Q: The target is a rhodanese domain-containing protein from Bacillota.

Target sequence: MNTISIYELKKISSPIIIDIRDNYSYSISHVKNAINIPYYNLLNNYSHYLNKNKRYYLYCEEGKQSLEISKRLNAFGYDTLSITGGFISFK

Starting nanobody, numbered sequentially along the chain: QVQLVETGGGLVQAGGSLRLSCAASGRTSSIYSMAWFRQAPGTEREFVALIAGDGYINYADSVKGRFVISRDNDKNMAYLQMNSLKSEDTAIYYCGAGDENNEFVTTNRGDVDYWGQGTQVTVSS

Backbone model:
């Protein structure tokens, strides 16, 4: 599975959350404790940001881009899940 | 359950500096983020600077390089060092705070959980 709902995410202790939106969107409002790694930075440099021994929860604005990149990263042996519905669904 | 009180406002000449302080009292352990906003006559309250519990800091473009936000969690204080002041910085400055139960770190004034009463800053030419 490459997705997680917000309800299931809230049951996880200290999840590592990555906001893959651009810096401007992150600066306006972001999920508490989320780390900003914009989509293209993550796509081009994931080995510098991610550890294969950790689980990461990714979100974009609406959930489509984070699902796409999560599938790619997991094909490379990373452990990632896309947050269904993206940032909009937290509201 | 949280009270915020701003101090340090006043009259200053353009090019000068001021340091604002925001003292928090009450259930201060519930404060995750602290922020400064400002409001000039005839305008809406606008974001100035934010410092969050995880160390994230953000500034409005209009103050980047001139203003520095900091906090002292042991004293429940936030500070705004304002340098190179301009007449357009004249406003009432408000301290704001975000509760730890708020899911967001935000520059949107409508999502701020606690407000202070404000302190006037006037920059003369």
């Amino acid at each position: 599975m490459n997705t997680i709902s917000i309800y299931e995410l809230k049951k996880i202790s200290s999840p590592i959350i990555i906001d893959i939106r651009d810096n401007y969107s992150y600066s306006i409002s972001h999920v508490k404790n989320a780390i900003n790694i914009p989509y293209y930075n993550l796509l081009n440099n994931y080995s510098h940001y991610l550890n294969k021994n950790k689980r990461y929860y990714l979100y974009c604005e609406e959930g489509k881009q984070s699902l796409e990149i999560s599938k790619r990263l997991n094909a490379f042996g990373y452990d990632t899940l896309s947050i269904t519905g993206g940032f909009i669904s937290f509201k | 359950q949280v009270q915020l009180v701003e101090t340090g406002g006043g009259l200053v000449q353009a090019g000068g500096s001021l340091r604002l302080s925001c003292a928090a009292s009450g259930r201060t352990s519930s404060i995750y983020s602290m922020a400064w906003f400002r409001q000039a006559p005839g305008t809406e309250r606008e974001f100035v600077a934010l410092i969050a519990g995880d160390g994230y800091i953000n500034y409005a473009d209009s103050v980047k390089g001139r203003f520095v936000i900091s906090r002292d969690n042991d004293k429940n204080m936030a500070y705004l060092q304002m340098n190179s002041l301009k007449s357009e910085d004249t406003a009432i400055y408000y301290c704001g705070a975000g509760d730890e139960n708020n899911e967001f770190v935000t520059t949107n004034r409508g999502d701020v959980d606690y407000w202070g009463q404000g302190t006037q800053v006037t920059v003369s030419s």

The structures and binding effects described here are plausible, but all are computed rather than measured.

What does Y56W/N58E do in the binder's CDR2?

A: It gives a large predicted loss. Y56 rests against target Y26 and H30, and N58 hydrogen-bonds to the backbone of target S27. The variant has no reliable pose, and either the bigger ring or the added charge could be responsible.

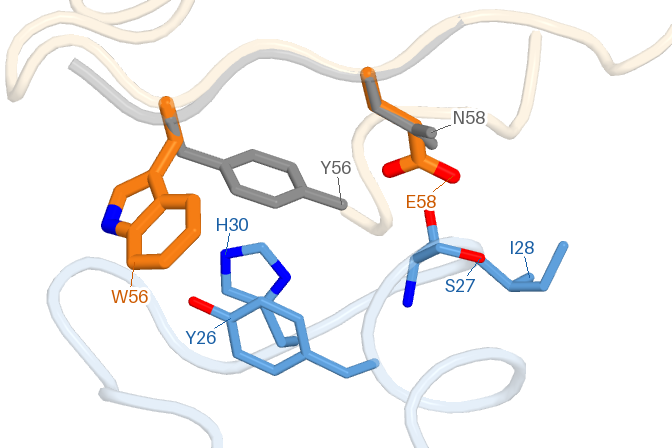
Y56W/N58E on the earlier pose near target Y26, S27, I28 and H30, with old side chains gray, new ones orange and the target blue. Here and below, any dashes link polar atoms that lie close in one sampled model; the text goes by what most predictions agree on, which may be fewer bonds.

Q: And E103D, in CDR3?

A: The modelled interaction gets much weaker. E103 forms a salt bridge with target K10 and pairs backbones with target K32. No dependable pose emerges with aspartate, which keeps the charge but may be too short to reach K10.

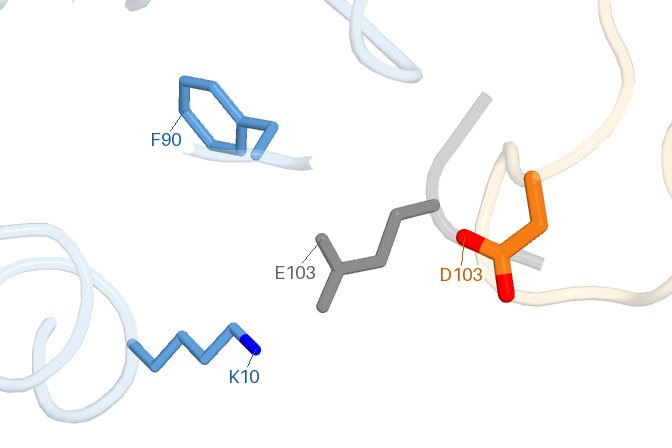
E103D on the earlier pose, with target K10 and F90.

Q: How does D54S/F104W fare?

A: The predicted loss is large, and the binder cannot be placed with confidence. D54 only grazes target N33, whereas F104 nestles among target V31, F87, F90 and K91. Tryptophan might crowd that site, but the edits are not separated.

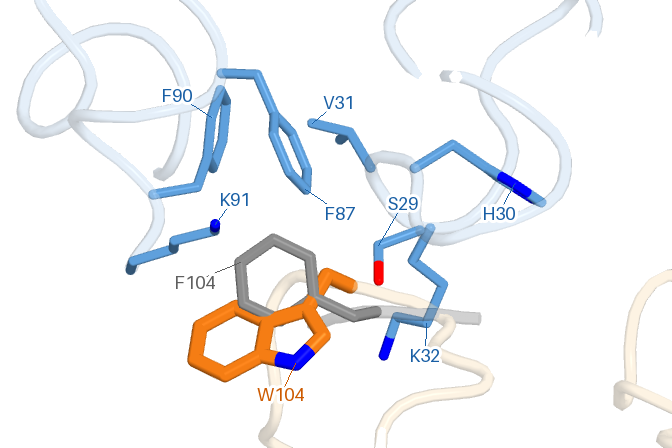
F104W beside target V31, F87, F90 and K91.

Q: What about N101Q?

A: It makes the modelled interaction far weaker, leaving the pose uncertain. N101 merely brushes target K32, so its contacts do not explain the result.

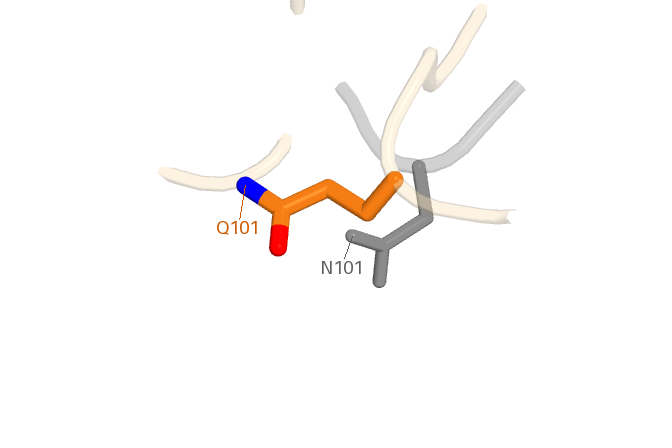
N101Q on the earlier pose, with no target residue close enough to draw.

Q: What comes of F104K/N108R?

A: A predicted gain makes this the running best. K104 gives up the phenylalanine's contact with target V31 but still lies against F87 and F90, adding a hydrogen bond to F90's backbone, which suits a long chain with a polar tip. R108 packs against target I28, which the asparagine hardly reached. Binder E103 also gains packing and hydrogen bonds with target K91. Neither edit can be credited alone.

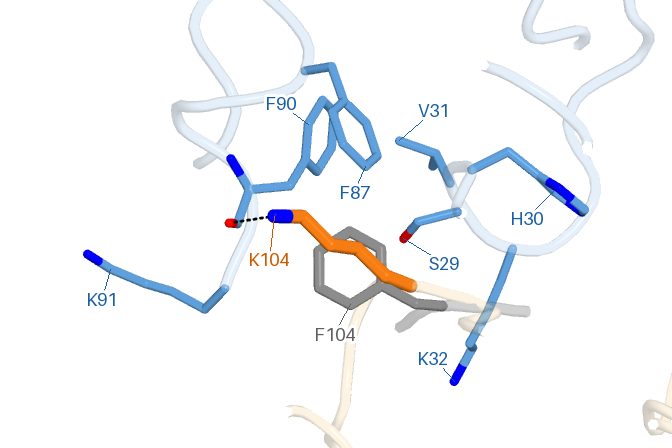
F104K beside target V31, F87, F90 and K91.

Q: And Y56L/R108K on that design?

A: The modelled interaction weakens sharply. Y56 packs against target Y26 and H30, and R108 against target I28, but the variant has no trustworthy pose. Losing either the aromatic ring or arginine's broad tip could matter.

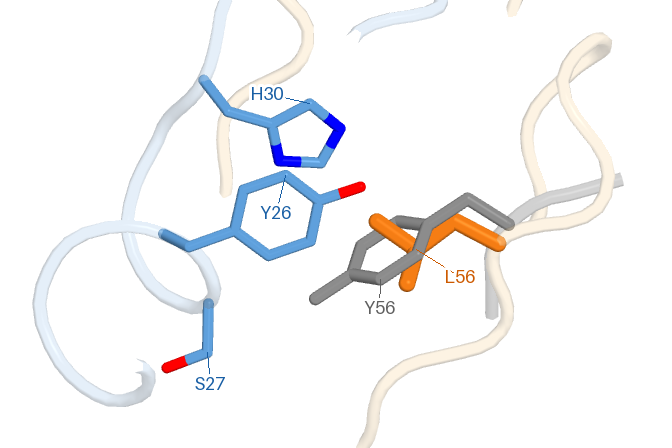
Y56L near target Y26, S27 and H30.

Q: What does T107F do?

A: It brings a large predicted loss. T107 sits against target I28, pairs backbones with it and makes a further hydrogen bond to its backbone. Phenylalanine yields no credible pose, perhaps because the ring is too bulky.

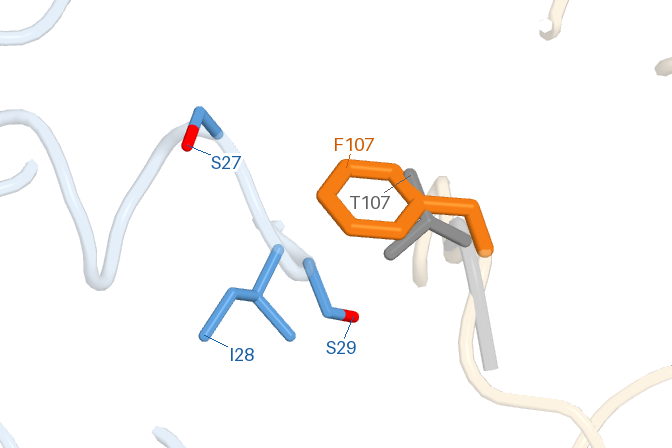
T107F near target S27, I28 and S29.

Q: And T107I?

A: The modelled interaction gets stronger, and this becomes the running best. I107 drops threonine's extra hydrogen bond but keeps the backbone pairing and packing with target I28, while binder K104 picks up target H30. Isoleucine branches like threonine and probably offers I28 a better hydrophobic partner.

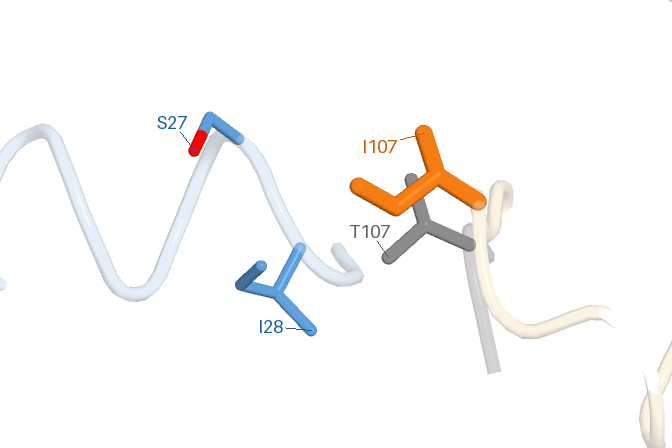
T107I beside target S27 and I28.

Q: What happens with Y32D, in CDR1?

A: Predicted binding is about unchanged, so the edit is not kept. Aspartate still touches target K32 but lacks the tyrosine's hydrogen bond to target N33. Binder E100 loses its salt bridge to K32, while binder D99 gains a hydrogen bond to it through its own backbone, possibly in compensation.

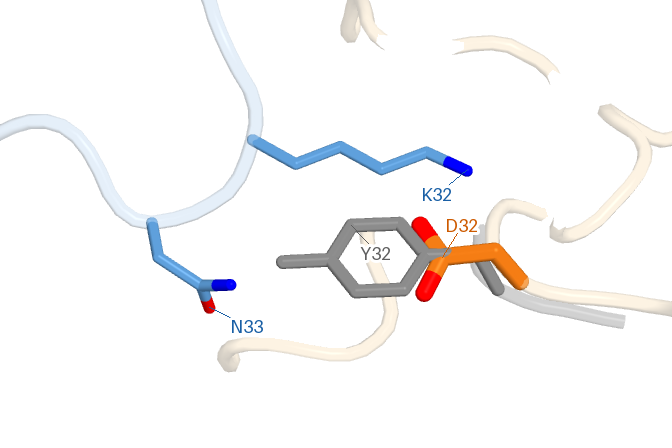
Y32D beside target K32 and N33.

Q: How about D54L?

A: That is a predicted loss. In the running best, D54 packs against target N33 and hydrogen-bonds to its backbone. Leucine keeps only the packing, having no polar group. Binder E100 also loses its salt bridge, and K104 its contact with target H30.

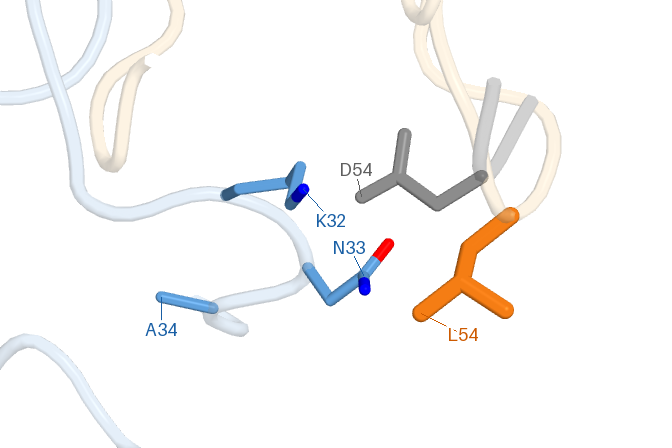
D54L near target K32, N33 and A34.

Q: And D54I?

A: Here the predicted loss is large. I54 makes no lasting contact with the target, binder E103 loses its backbone pairing with target K91, and K104 again leaves target H30. Both hydrophobic replacements suggest that this spot prefers a polar side chain.

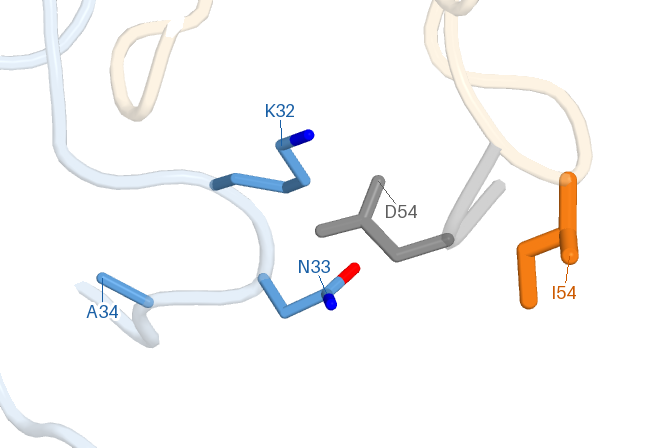
D54I near target K32, N33 and A34.

Q: What does E100P change?

A: The modelled interaction holds roughly level, and the running best stands. Proline keeps the hydrogen bond from its backbone to target K32 but cannot form the salt bridge, which therefore seems dispensable. At target N33, binder Y32 gains a backbone hydrogen bond while D54 loses its contacts, so those alone may not explain the losses at position 54.

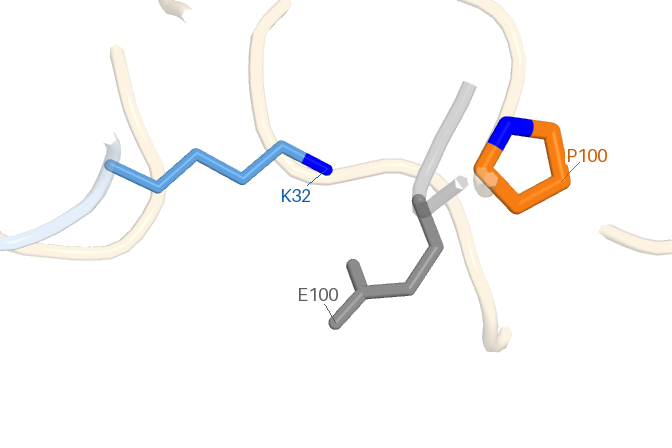
E100P beside target K32.

Q: What is the result of T106S?

A: It is a predicted gain and the new running best. T106 only skims target I28 and S29, whereas serine settles against S29, though binder K104 loses target H30. Removing a methyl group may let the loop sit closer.

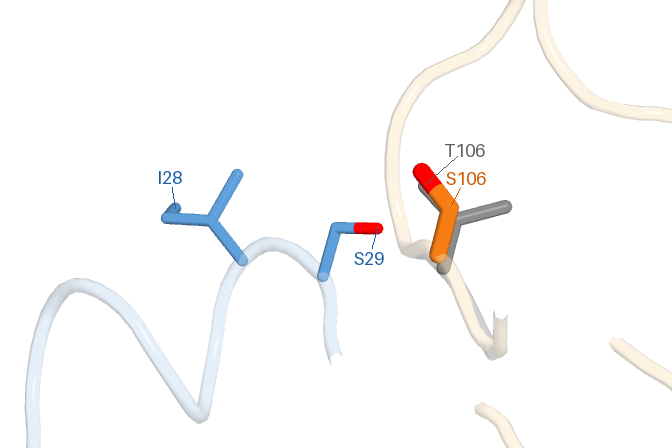
T106S beside target I28 and S29.

Q: And S106Q?

A: The modelled interaction becomes much weaker. Glutamine still packs against target S29, so the contacts give no clear cause, but all three residues tried here fit a preference for small size.

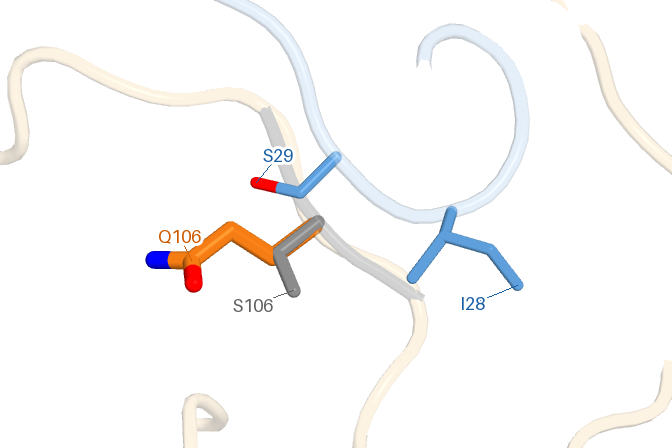
S106Q beside target I28 and S29.

Q: How does D99H/I107F do?

A: It shows a large predicted loss. D99 lightly touches target K32, and histidine has no consistent contact. F107 keeps isoleucine's backbone pairing and packing with target I28 and also reaches S27. The earlier T107F result casts suspicion on the ring, though H99 may contribute.

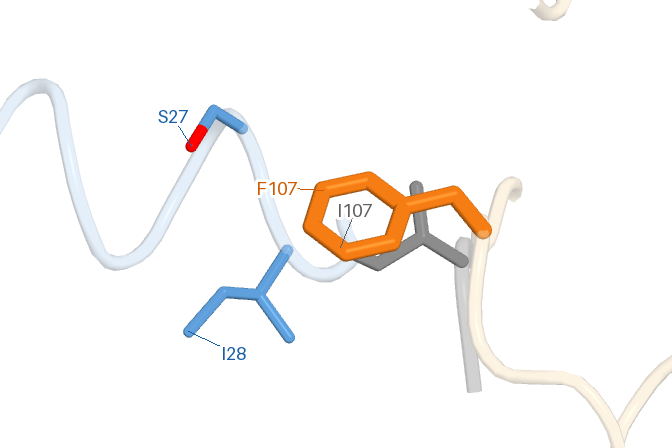
I107F beside target S27 and I28.

Q: What about V105K?

A: The modelled interaction is far weaker, with no reliable pose. V105 hydrogen-bonds through its backbone to target S29, pairs backbones with H30, and packs against H30 and K32. A long, positive side chain probably fits poorly beside that target lysine.

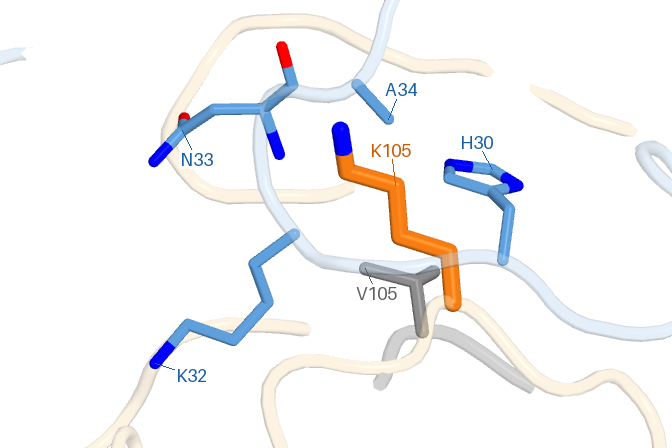
V105K on the earlier pose, with target H30, K32, N33 and A34.

Q: And D99Y?

A: There is no appreciable predicted change, and it is not carried forward. Tyrosine lacks even aspartate's glancing contact with target K32. Binder K104 regains target H30, while Y32 loses its hydrogen bond to target N33 and E100 its salt bridge.

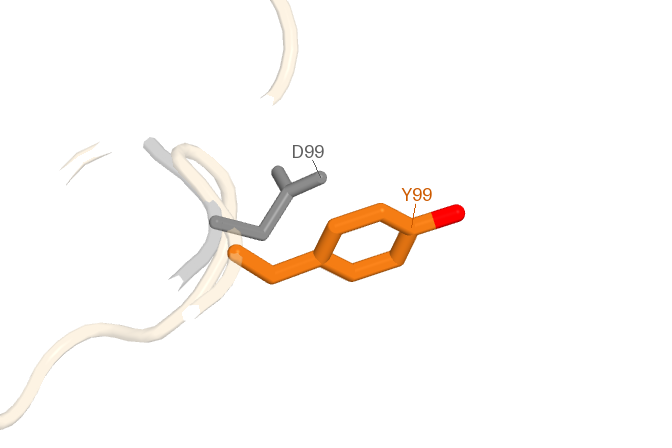
D99Y, with no target residue close enough to draw.

Q: What does Y56D do?

A: A large predicted loss follows. Aspartate keeps the contact with target H30 but loses Y26, and binder E100's salt bridge goes too. This single edit suggests that the tyrosine ring is needed to span both target residues.

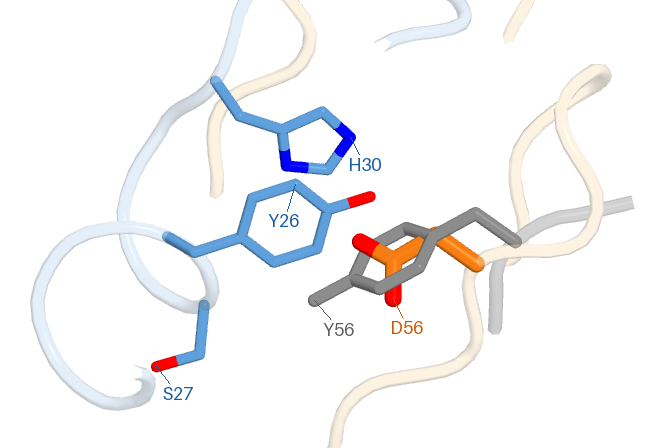
Y56D near target Y26, S27 and H30.

Q: Which design is best overall?

A: The one carrying F104K/T106S/T107I/N108R, which has a large predicted gain over the start and a confidently modelled interface.

Its sequence is: QVQLVETGGGLVQAGGSLRLSCAASGRTSSIYSMAWFRQAPGTEREFVALIAGDGYINYADSVKGRFVISRDNDKNMAYLQMNSLKSEDTAIYYCGAGDENNEKVSIRRGDVDYWGQGTQVTVSS

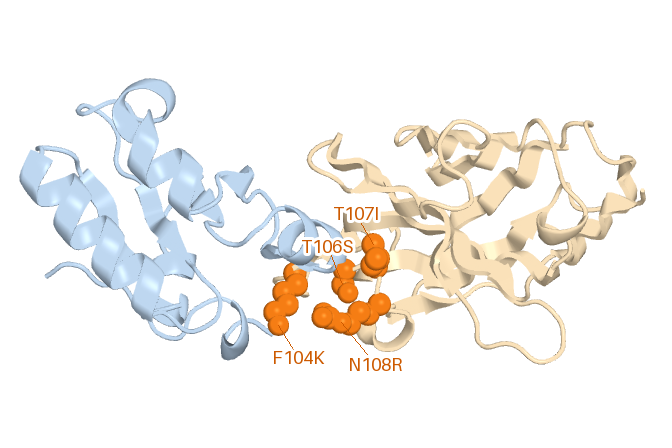
The final complex, with the target pale blue, the binder pale orange and the changed side chains as orange spheres.

Q: What does this target want from a binder?

A: The predictions favor a CDR3 that pairs its backbone with target I28, H30 and K32, through binder positions 107, 105 and 103. Along it, they favor a glutamate at 103 that reaches target K10, a compact valine at 105, a small serine at 106 and a branched, hydrophobic isoleucine at 107. K104, against target F87 and F90, and R108, against target I28, are favored as a pair. In CDR2, the preference is for aromatic Y56 across target Y26 and H30, and polar D54 beside target N33. Binder positions 32, 99 and 100 each tolerate a very different residue.

The predictions argue against shortening E103, lengthening N101, or placing lysine at 105, glutamine at 106, phenylalanine at 107, aspartate at 56, or leucine or isoleucine at 54.